The target was the enamine deaminase RidA from Alphaproteobacteria: MSPRQSHSTDRSWEVACGYSRAVRVGPYAETALCSPCAPDGTVLHPGDVYRQTLVCLDIIRESLEAVGMTMADVVKTRIYVVDPQHWKDSGRAHGEVFADIRPALGWVYMSSFFAPGITVEVEATAYRAG

The starting binder was an antibody Fv: VH: EVQLVESGGGLVQPGGSLRLSCAASGFTFSSSAMHWVRQAPGKGLEWVAVVRTFLGSTNYADSVKGRFTISADTSKNTAYLQMNSLRAEDTAVYYCSRGRELLPNYLLYWGQGTLVTVSS VL: DIQMTQSPSSLSASVGDRVTITCRASQDIDNYLAWYQQKPGKAPKLLIYSADNLESGVPSRFSGSRSGTDFTLTISSLQPEDFATYYCQQRDLSTGIWTFGQGTKVEIK

A model of the two together, with the target as the first chain:
């Protein structure tokens, strides 16, 4: 039976809301929904969909590495946007990151983000076959 | 700190063979794409080949297909370029390169280069 | 295959000049283009990725832009250390082939 591994950052909401940035059980891992924010909560690159998507994906990359996985293990990504036009730049950032890995991808169109200047959030599922 | 160090260049006769090595450190080699890019004297950059260590897949420039083989040994953190049936036009400085941490299509890390001279 | 055509092939300019270099793609490549600087005897250095994103540690006098299939590298105020050859580069996602432009040599008067 594979042990459960968890990764947390210094982001205060992880403790306050009782969640981990990433959880791994054996070959399977999930990341939390990642906002384009610094650990202190500052929104990075406000209004810039491309750069914000890269911030989210970099948090995902670091979190997977913290549980012994890599972006090559990603099998599914979900990109959350409010404005339908934001699929273009978020898709470009995703495509440049995953050019060779090509995970399954879905866009989710939602009503709002929790703070002004956020244009995108991303989550990922990873699986490493033995 | 990312480091890439090429070795194995030298003088070789046309039709000969040579193997280049790229020793890598400071990053996760087993999840990387490793490239060779060459530059003939006084000429521009020419991409040669890529190996994706996490997939085992490769691509080659048309000018070297069938003659060159790129490979990687993840236990040694080393990429290789086996060059066979060498021609005078293969004379160049050969650089090993790796993509940006998150963005593999953009070559951020480069070695110092190793010179290959193909001459009779 | 996608062809990248740079212009000019060389130019001479004075310190403080605004310099522009263009790269034209033979077909639509979206923003998937990089700019590199190479000084004599050195490996190339990444300046700009994804058409207009400045790589960390690159001076802000460098910028990139796109108009359709035309891409421009601008040096707003040329410095003595900017004497180099500049290359554009893209990757064809369908073939897995990387392509560089032929280069633009920038000479300081």
């Amino acid at each position: 039976m594979s042990p459960r591994q968890s990764h947390s950052t210094d982001r205060s909401w992880e403790v306050a809301c009782g969640y981990s940035r990433a959880v791994r059980v054996g070959p399977y891992a999930e990341t939390a929904l990642c906002s384009p924010c610094a650990p202190d909560g500052t929104v990075l690159h406000p209004g810039d969909v491309y750069r914000q998507t890269l911030v989210c994906l970099d948090i995902i990359r670091e979190s997977l590495e913290a549980v012994g996985m890599t972006m090559a293990d990603v099998v599914k990504t979900r990109i959350y946007v409010v404005d339908p036009q934001h699929w273009k730049d978020s898709g470009r950032a995703h495509g440049e990151v995953f050019a060779d890995i090509r995970p399954a991808l879905g866009w989710v169109y939602m009503s709002s983000f929790f703070a002004p200047g956020i244009t995108v959030e991303v989550e990922a599922t990873a699986y490493r076959a033995g | 700190e990312v480091q890439l160090v090429e070795s194995g260049g030298g003088l070789v006769q046309p039709g000969g063979s040579l193997r280049l090595s790229c020793a890598a450190s400071g990053f996760t080699f087993s999840s990387s794409a490793m490239h060779w890019v060459r530059q003939a004297p006084g000429k521009g950059l020419e991409w040669v080949a890529v190996v994706r260590t996490f997939l085992g897949s490769t691509n080659y420039a048309d000018s070297v297909k069938g003659r060159f083989t790129i490979s990687a040994d993840t236990s040694k953190n080393t990429a290789y370029l086996q060059m066979n049936s060498l021609r005078a036009e293969d004379t160049a400085v050969y650089y090993c390169s790796r993509g940006r941490e998150l963005l593999p299509n953009y070559l951020l890390y480069w070695g110092q280069g190793t010179l290959v001279t193909v001459s009779s | 295959d996608i062809q990248m055509t740079q212009s000019p092939s060389s130019l001479s300019a004075s310190v403080g000049d605004r310099v522009t270099i263009t790269c034209r793609a033979s077909q639509d490549i979206d923003n998937y283009l990089a700019w590199y600087q190479q000084k004599p005897g050195k490996a190339p250095k990444l300046l700009i990725y994804s058409a207009d994103n400045l790589e960390s540690g690159v001076p802000s006098r460098f910028s990139g832009s796109r108009s359709g299939t035309d891409f421009t590298l601008t040096i707003s105020s040329l410095q003595p250390e900017d004497f180099a050859t500049y290359y554009c580069q893209q990757r064809d996602l369908s073939t897995g082939i990387w392509t560089f432009g032929q280069g633009t040599k920038v000479e300081i008067k």

The site was largely helical, with hydrophobic L54, L57 and V97 lying among charged residues such as R61, R92, E96 and D100. Target residues appear without a prefix, while H: and L: mark the binder's heavy and light chains, each numbered sequentially. All structures and outcomes were computed, and none was measured in a laboratory.

## Round 1

The mutations were H:F54E, H:L102F, L:Y32F and L:N53I. H:F54 had touched A72, D100 and I101, while H:L102 nestled among L54, L57, D58, R61 and V97. L:Y32 had met R92 and E96, and L:N53 had met Y50 and R51. Introducing the set lowered predicted binding, and it was dropped. Both new phenylalanines kept their predecessors' contacts, but L:I53 lost a hydrogen bond to R51. H:E54 bonded to T70 but approached D73, where repulsion may have contributed.

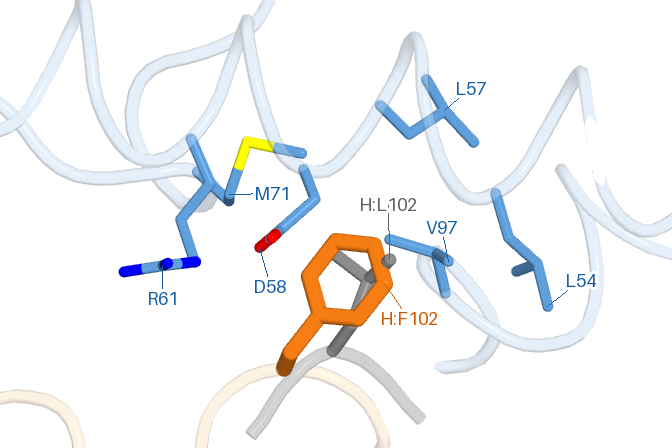
H:L102F is shown among L54, L57, R61 and V97, with the old side chain gray, the new one orange and target residues blue. Only one of the repeated predictions is pictured each time, with dashes for its possible hydrogen bonds; a bond that most other predictions lack is treated as absent in the text.

## Round 2

L:D30W, L:N31Y, L:S50I and L:N53F replaced polar residues facing Y50, R51, R92 and E96. With these present, the modelled hold loosened, and the starting design stayed. L:Y31 lost steady contact, while the others packed against the target. Hydrophobic bulk apparently failed to repay the hydrogen bonds lost from L:S50 and L:N53.

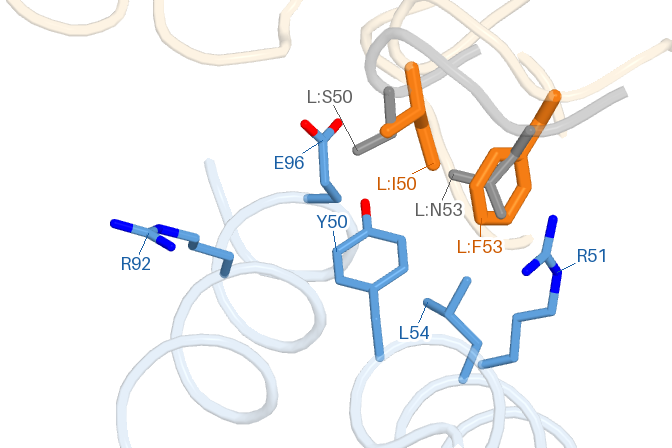
L:S50I and L:N53F are shown with Y50, R51, R92 and E96.

## Round 3

H:S31F altered a contact with T70, and L:Y49S a framework residue grazing Y50 and L54. H:Y106H and L:S50T replaced hydrogen-bond partners of E96. Swapped into the best design so far, they severely impaired predicted binding and were discarded. No reliable complex emerged, so disrupted bonding to E96 was only a possible cause.

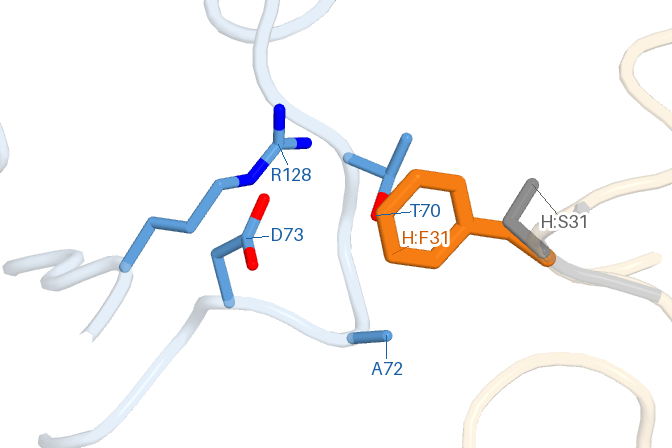
H:S31F is overlaid on the earlier pose near T70, A72 and D73.

## Round 4

H:F54D changed the ring against A72, D100 and I101. It came with L:Y32F beside R92 and E96, L:N53L beside Y50 and R51, and L:L93N at the edge of A99. Introducing them raised predicted binding, and all were kept. H:D54 retained only A72, while neighbouring H:L55 gained A72 and I101, perhaps taking over the ring's role. L:F32 rested on E96 and L:L53 on Y50, and L:N93 remained marginal. No single mutation could be credited.

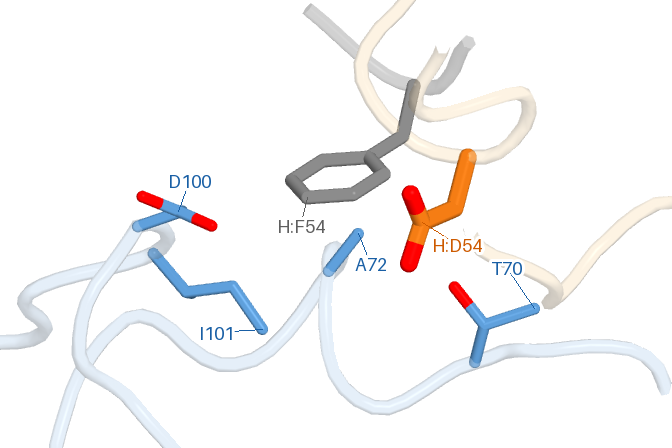
H:F54D is shown with T70, A72, D100 and I101.

## Round 5

H:L103R replaced a leucine lying against L54, E96 and V97, while L:N31E and L:F32D altered contacts with R92 and E96, respectively. Once they were present, the computed hold loosened sharply, and they were rejected. The binder's placement became uncertain. Charge against hydrophobic L54 and V97, or an acid beside E96, could have been responsible.

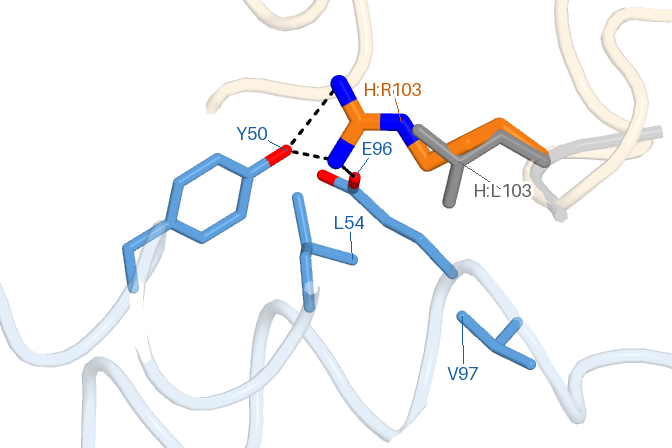
H:L103R is shown with Y50, L54, E96 and V97.

## Round 6

H:E101D, H:N105F and H:L108Q all lay in CDR-H3. H:E101 had formed a salt bridge with R61 while sitting near E65, H:N105 had skimmed E96, A99 and D100, and H:L108 had no steady partner. Swapped in, the trio boosted predicted binding and was carried forward. The shorter H:D101 kept the bridge without crowding E65, H:F105 lay against A99 and D100, and H:Q108 stayed clear. Reduced repulsion and added packing were both plausible contributors.

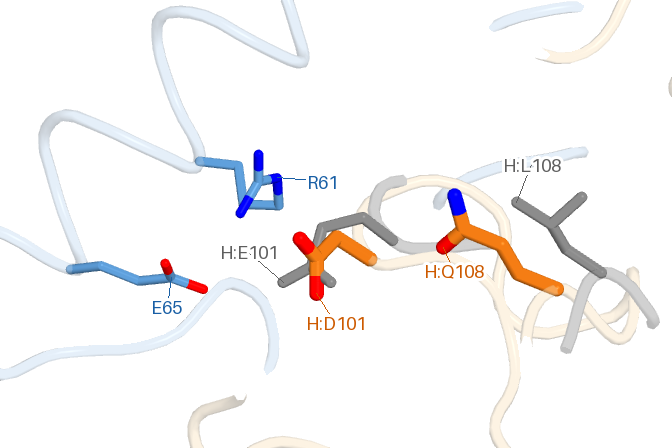
H:E101D and H:L108Q are shown with R61 and E65.

## Round 7

H:L55W, H:L102E and L:L53W replaced leucines touching, respectively, the A72–I101 patch, the L54–L57–V97 patch and R51. Introducing them greatly lowered predicted binding, and none was kept. The model settled on no clear arrangement, but a glutamate among hydrophobic residues and beside D58 was a likely liability.

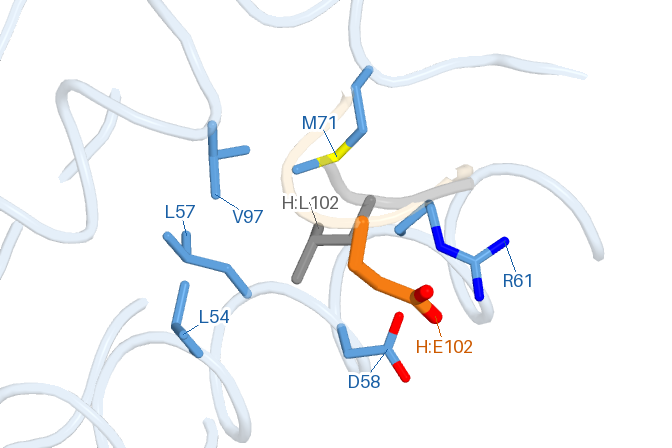
H:L102E is overlaid on the earlier pose among L54, L57, D58 and V97.

## Round 8

H:L55F, H:L102R and L:L53D changed the same leucines, with the same original partners. With these in place, the expected hold was far looser, so the leucines stayed. New contacts could not be assigned. Although arginine might pair with D58, burying its charge near R61 may have cost more.

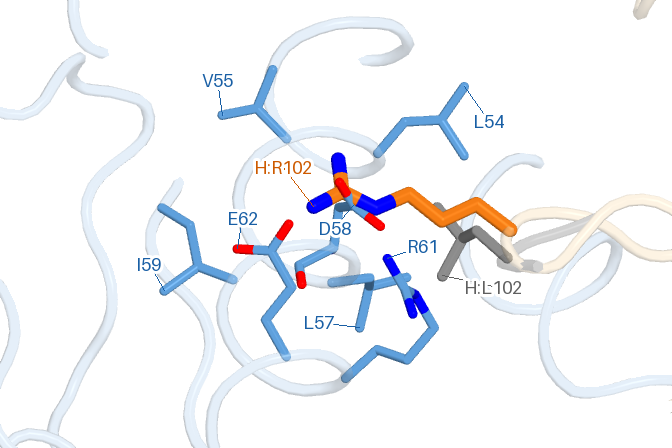
H:L102R is overlaid on the earlier pose near L54, L57, D58 and R61.

## Round 9

H:R52T and H:D101T replaced the salt-bridge partners of D100 and R61, and H:L102M changed the leucine on L54, L57 and V97. Swapped into the best design so far, they strongly impaired computed binding and were dropped. The geometry was unresolved. Since methionine remains hydrophobic, losing the charge pairs seemed the likelier cause.

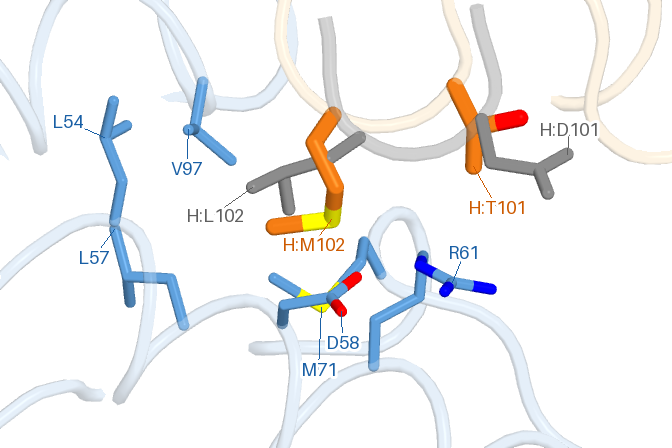
H:L102M and H:D101T are shown with L54, L57, R61 and V97.

## Round 10

H:L103P altered the contact with L54, E96 and V97, H:Y106W a hydrogen bond to E96, and L:D30N a contact with R92. Introducing them lowered predicted binding steeply, and they were set aside. H:P103 reached only E96, H:W106 lost steady contact, and L:N30 merely brushed R92. The loss of hydrophobic cover and of the tyrosine hydroxyl probably both mattered.

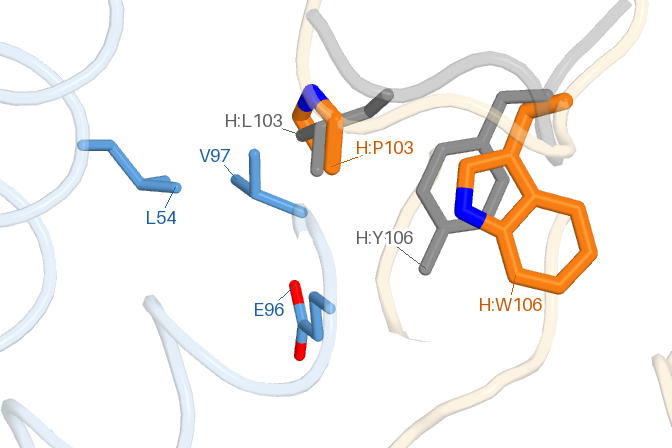
H:L103P and H:Y106W are shown with L54, E96 and V97.

## Round 11

H:L102R and H:L103H replaced both leucines covering L54 and V97, while L:N93M changed a residue grazing A99. With them present, the modelled hold loosened greatly, and they were rejected. No dependable structure resulted, plausibly because polar side chains suited the hydrophobic patch poorly.

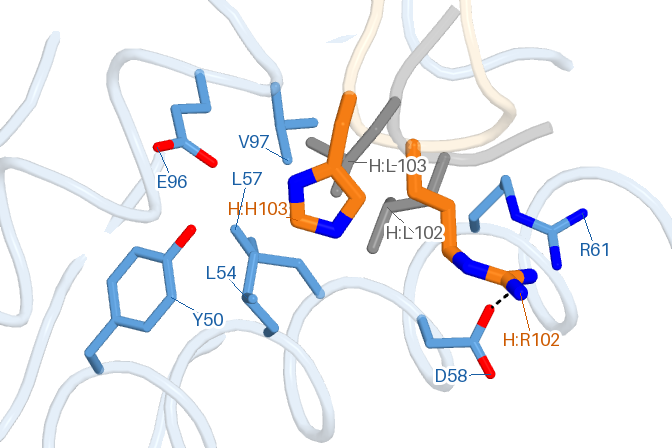
H:L102R and H:L103H are shown with L54, L57, E96 and V97.

## Round 12

H:R52K, H:D54K and H:L55D recast the CDR-H2 residues against A72, D100 and I101, and H:F105V shrank the side chain on A99 and D100. Swapped in, they badly impaired predicted binding and were discarded. The complex was poorly defined, though H:D55 would have put an acid beside D100 and removed a hydrophobic contact.

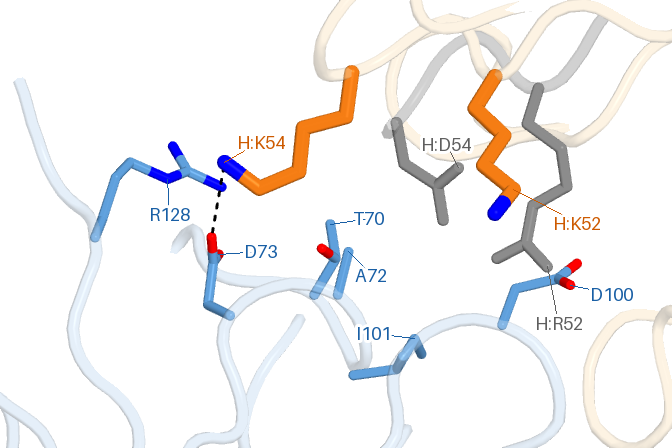
H:D54K and H:R52K are shown with A72, D73, D100 and I101.

## Round 13

H:S57T in CDR-H2 came with L:S94Y and L:I97L in CDR-L3, all at positions without steady target contact. Introducing them raised predicted binding, and they joined the best design so far. The new residues made no steady contact either, so the interface offered no explanation.

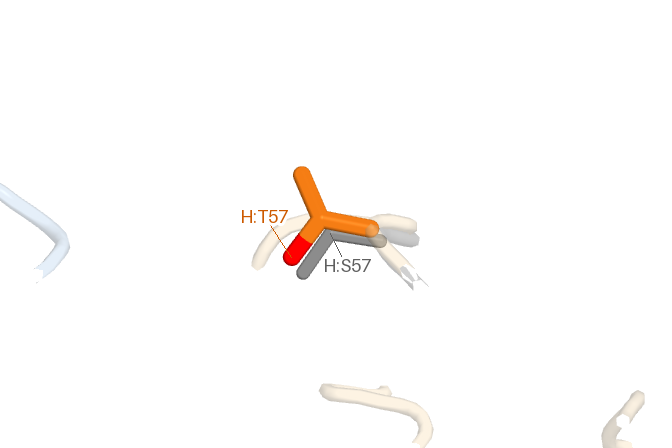
H:S57T is shown with no target residue near enough to draw.

## Round 14

H:L103N changed a leucine on L54, E96 and V97, L:S50R the serine hydrogen-bonded to Y50 and E96, and L:R91N a salt-bridge partner of D100. With these present, the computed hold weakened drastically, and none was retained. The binder could not be placed reliably, and disruption of any of those interactions might have been responsible.

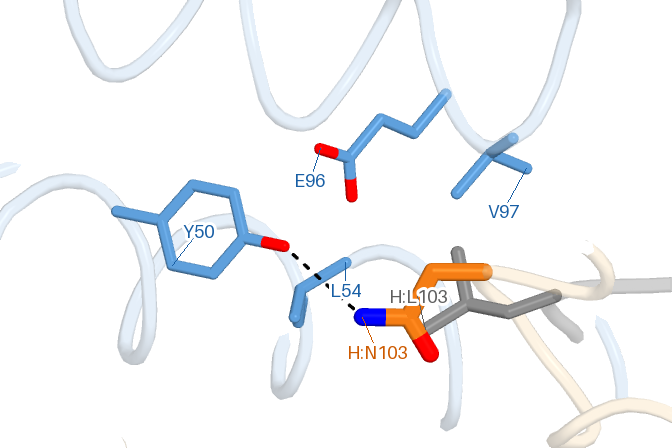
H:L103N is shown with Y50, L54, E96 and V97.

## Round 15

H:D54E and L:L53T altered contacts with A72 and R51, while L:N31Y replaced an asparagine hydrogen-bonded to Y50 and R92. Swapped into the best design so far, they severely impaired predicted binding and were dropped. H:E54 and L:T53 only skimmed the target, and L:Y31 leaned on R92 without the hydrogen bonds. H:L55 also lost D100 and I101, and L:R91 its salt bridge, suggesting a disturbance that spread across the interface.

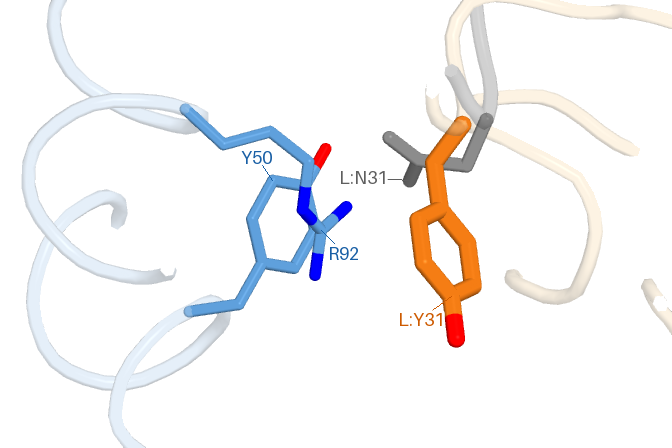
L:N31Y is shown with Y50 and R92.

## Round 16

H:L102R, on the L54–L57–V97 patch, was combined with L:D30G and L:N31K, where both old residues had touched R92 and the asparagine also Y50. Introducing them greatly lowered expected binding, and they were rejected. No trustworthy contacts emerged, but the result again fitted a penalty for burying charge in that patch.

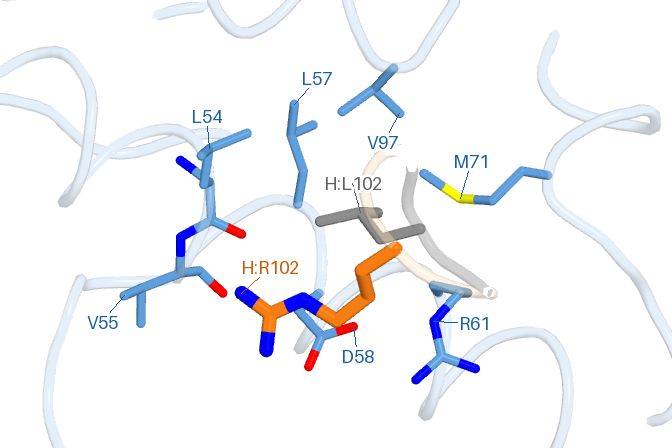
H:L102R is overlaid on the earlier pose among L54, L57, R61 and V97.

## Round 17

H:L103Y changed the leucine on L54, E96 and V97, H:F105R the ring by then against E96 and A99, and L:N93S a glancing contact with A99. With these present, the modelled hold loosened sharply, and they were not kept. H:R105 formed a salt bridge with E96 and a hydrogen bond to the G95 backbone, while L:S93 lost touch. H:Y103 missed V97 and H:L102 lost L54, so the polar gains apparently could not offset poorer hydrophobic packing.

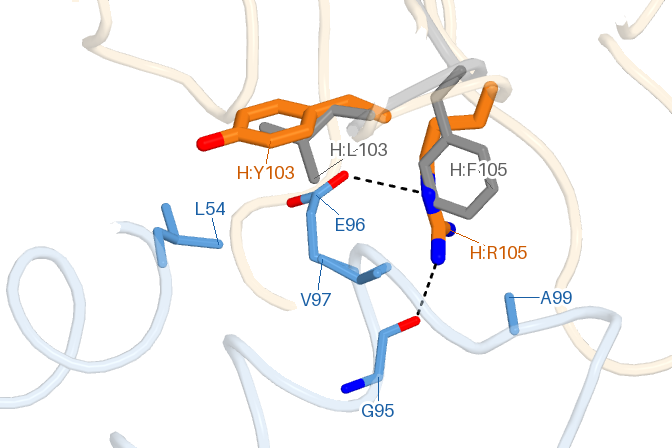
H:L103Y and H:F105R are shown with L54, G95, E96, V97 and A99.

## The resulting design

The best design overall combined rounds 4, 6 and 13 and was predicted to bind far better than the start, with a confidently modelled interface: VH: EVQLVESGGGLVQPGGSLRLSCAASGFTFSSSAMHWVRQAPGKGLEWVAVVRTDLGTTNYADSVKGRFTISADTSKNTAYLQMNSLRAEDTAVYYCSRGRDLLPFYLQYWGQGTLVTVSS VL: DIQMTQSPSSLSASVGDRVTITCRASQDIDNFLAWYQQKPGKAPKLLIYSADLLESGVPSRFSGSRSGTDFTLTISSLQPEDFATYYCQQRDNYTGLWTFGQGTKVEIK

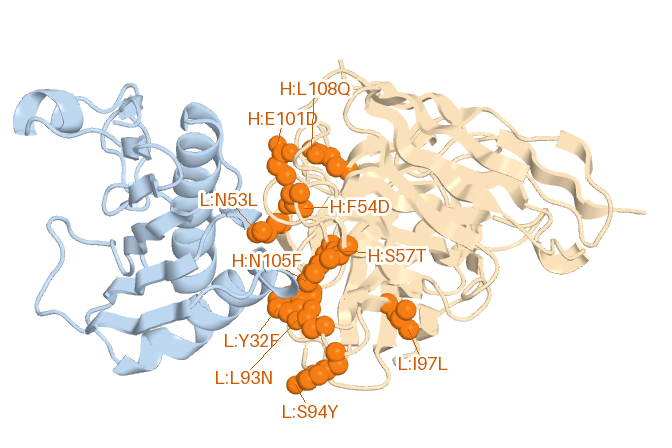
The final complex is shown with the target pale blue, the binder pale orange and the side chains that differ from the start as orange spheres.

Because mutations always came in groups, preferences at single positions remained inferences. The predictions favored leucines at H:102 and H:103 over the patch formed by L54, L57 and V97, flanked by hydrophobic H:L55 on A72 and I101 and aromatic H:F105 on E96 and A99. Around this core they favored complementary charges, with the short acid H:D101 against R61 and both H:R52 and L:R91 against D100. They also favored hydrogen bonds from H:Y106, L:S50 and L:N31 to the cluster of Y50, R92 and E96.

The changes to avoid, by the same predictions, were charged, polar or differently shaped residues at the central leucines, glutamate rather than aspartate at H:54 near D73, bulky replacements for the small hydrogen-bonding residues of the light chain, and removal of the surrounding salt bridges.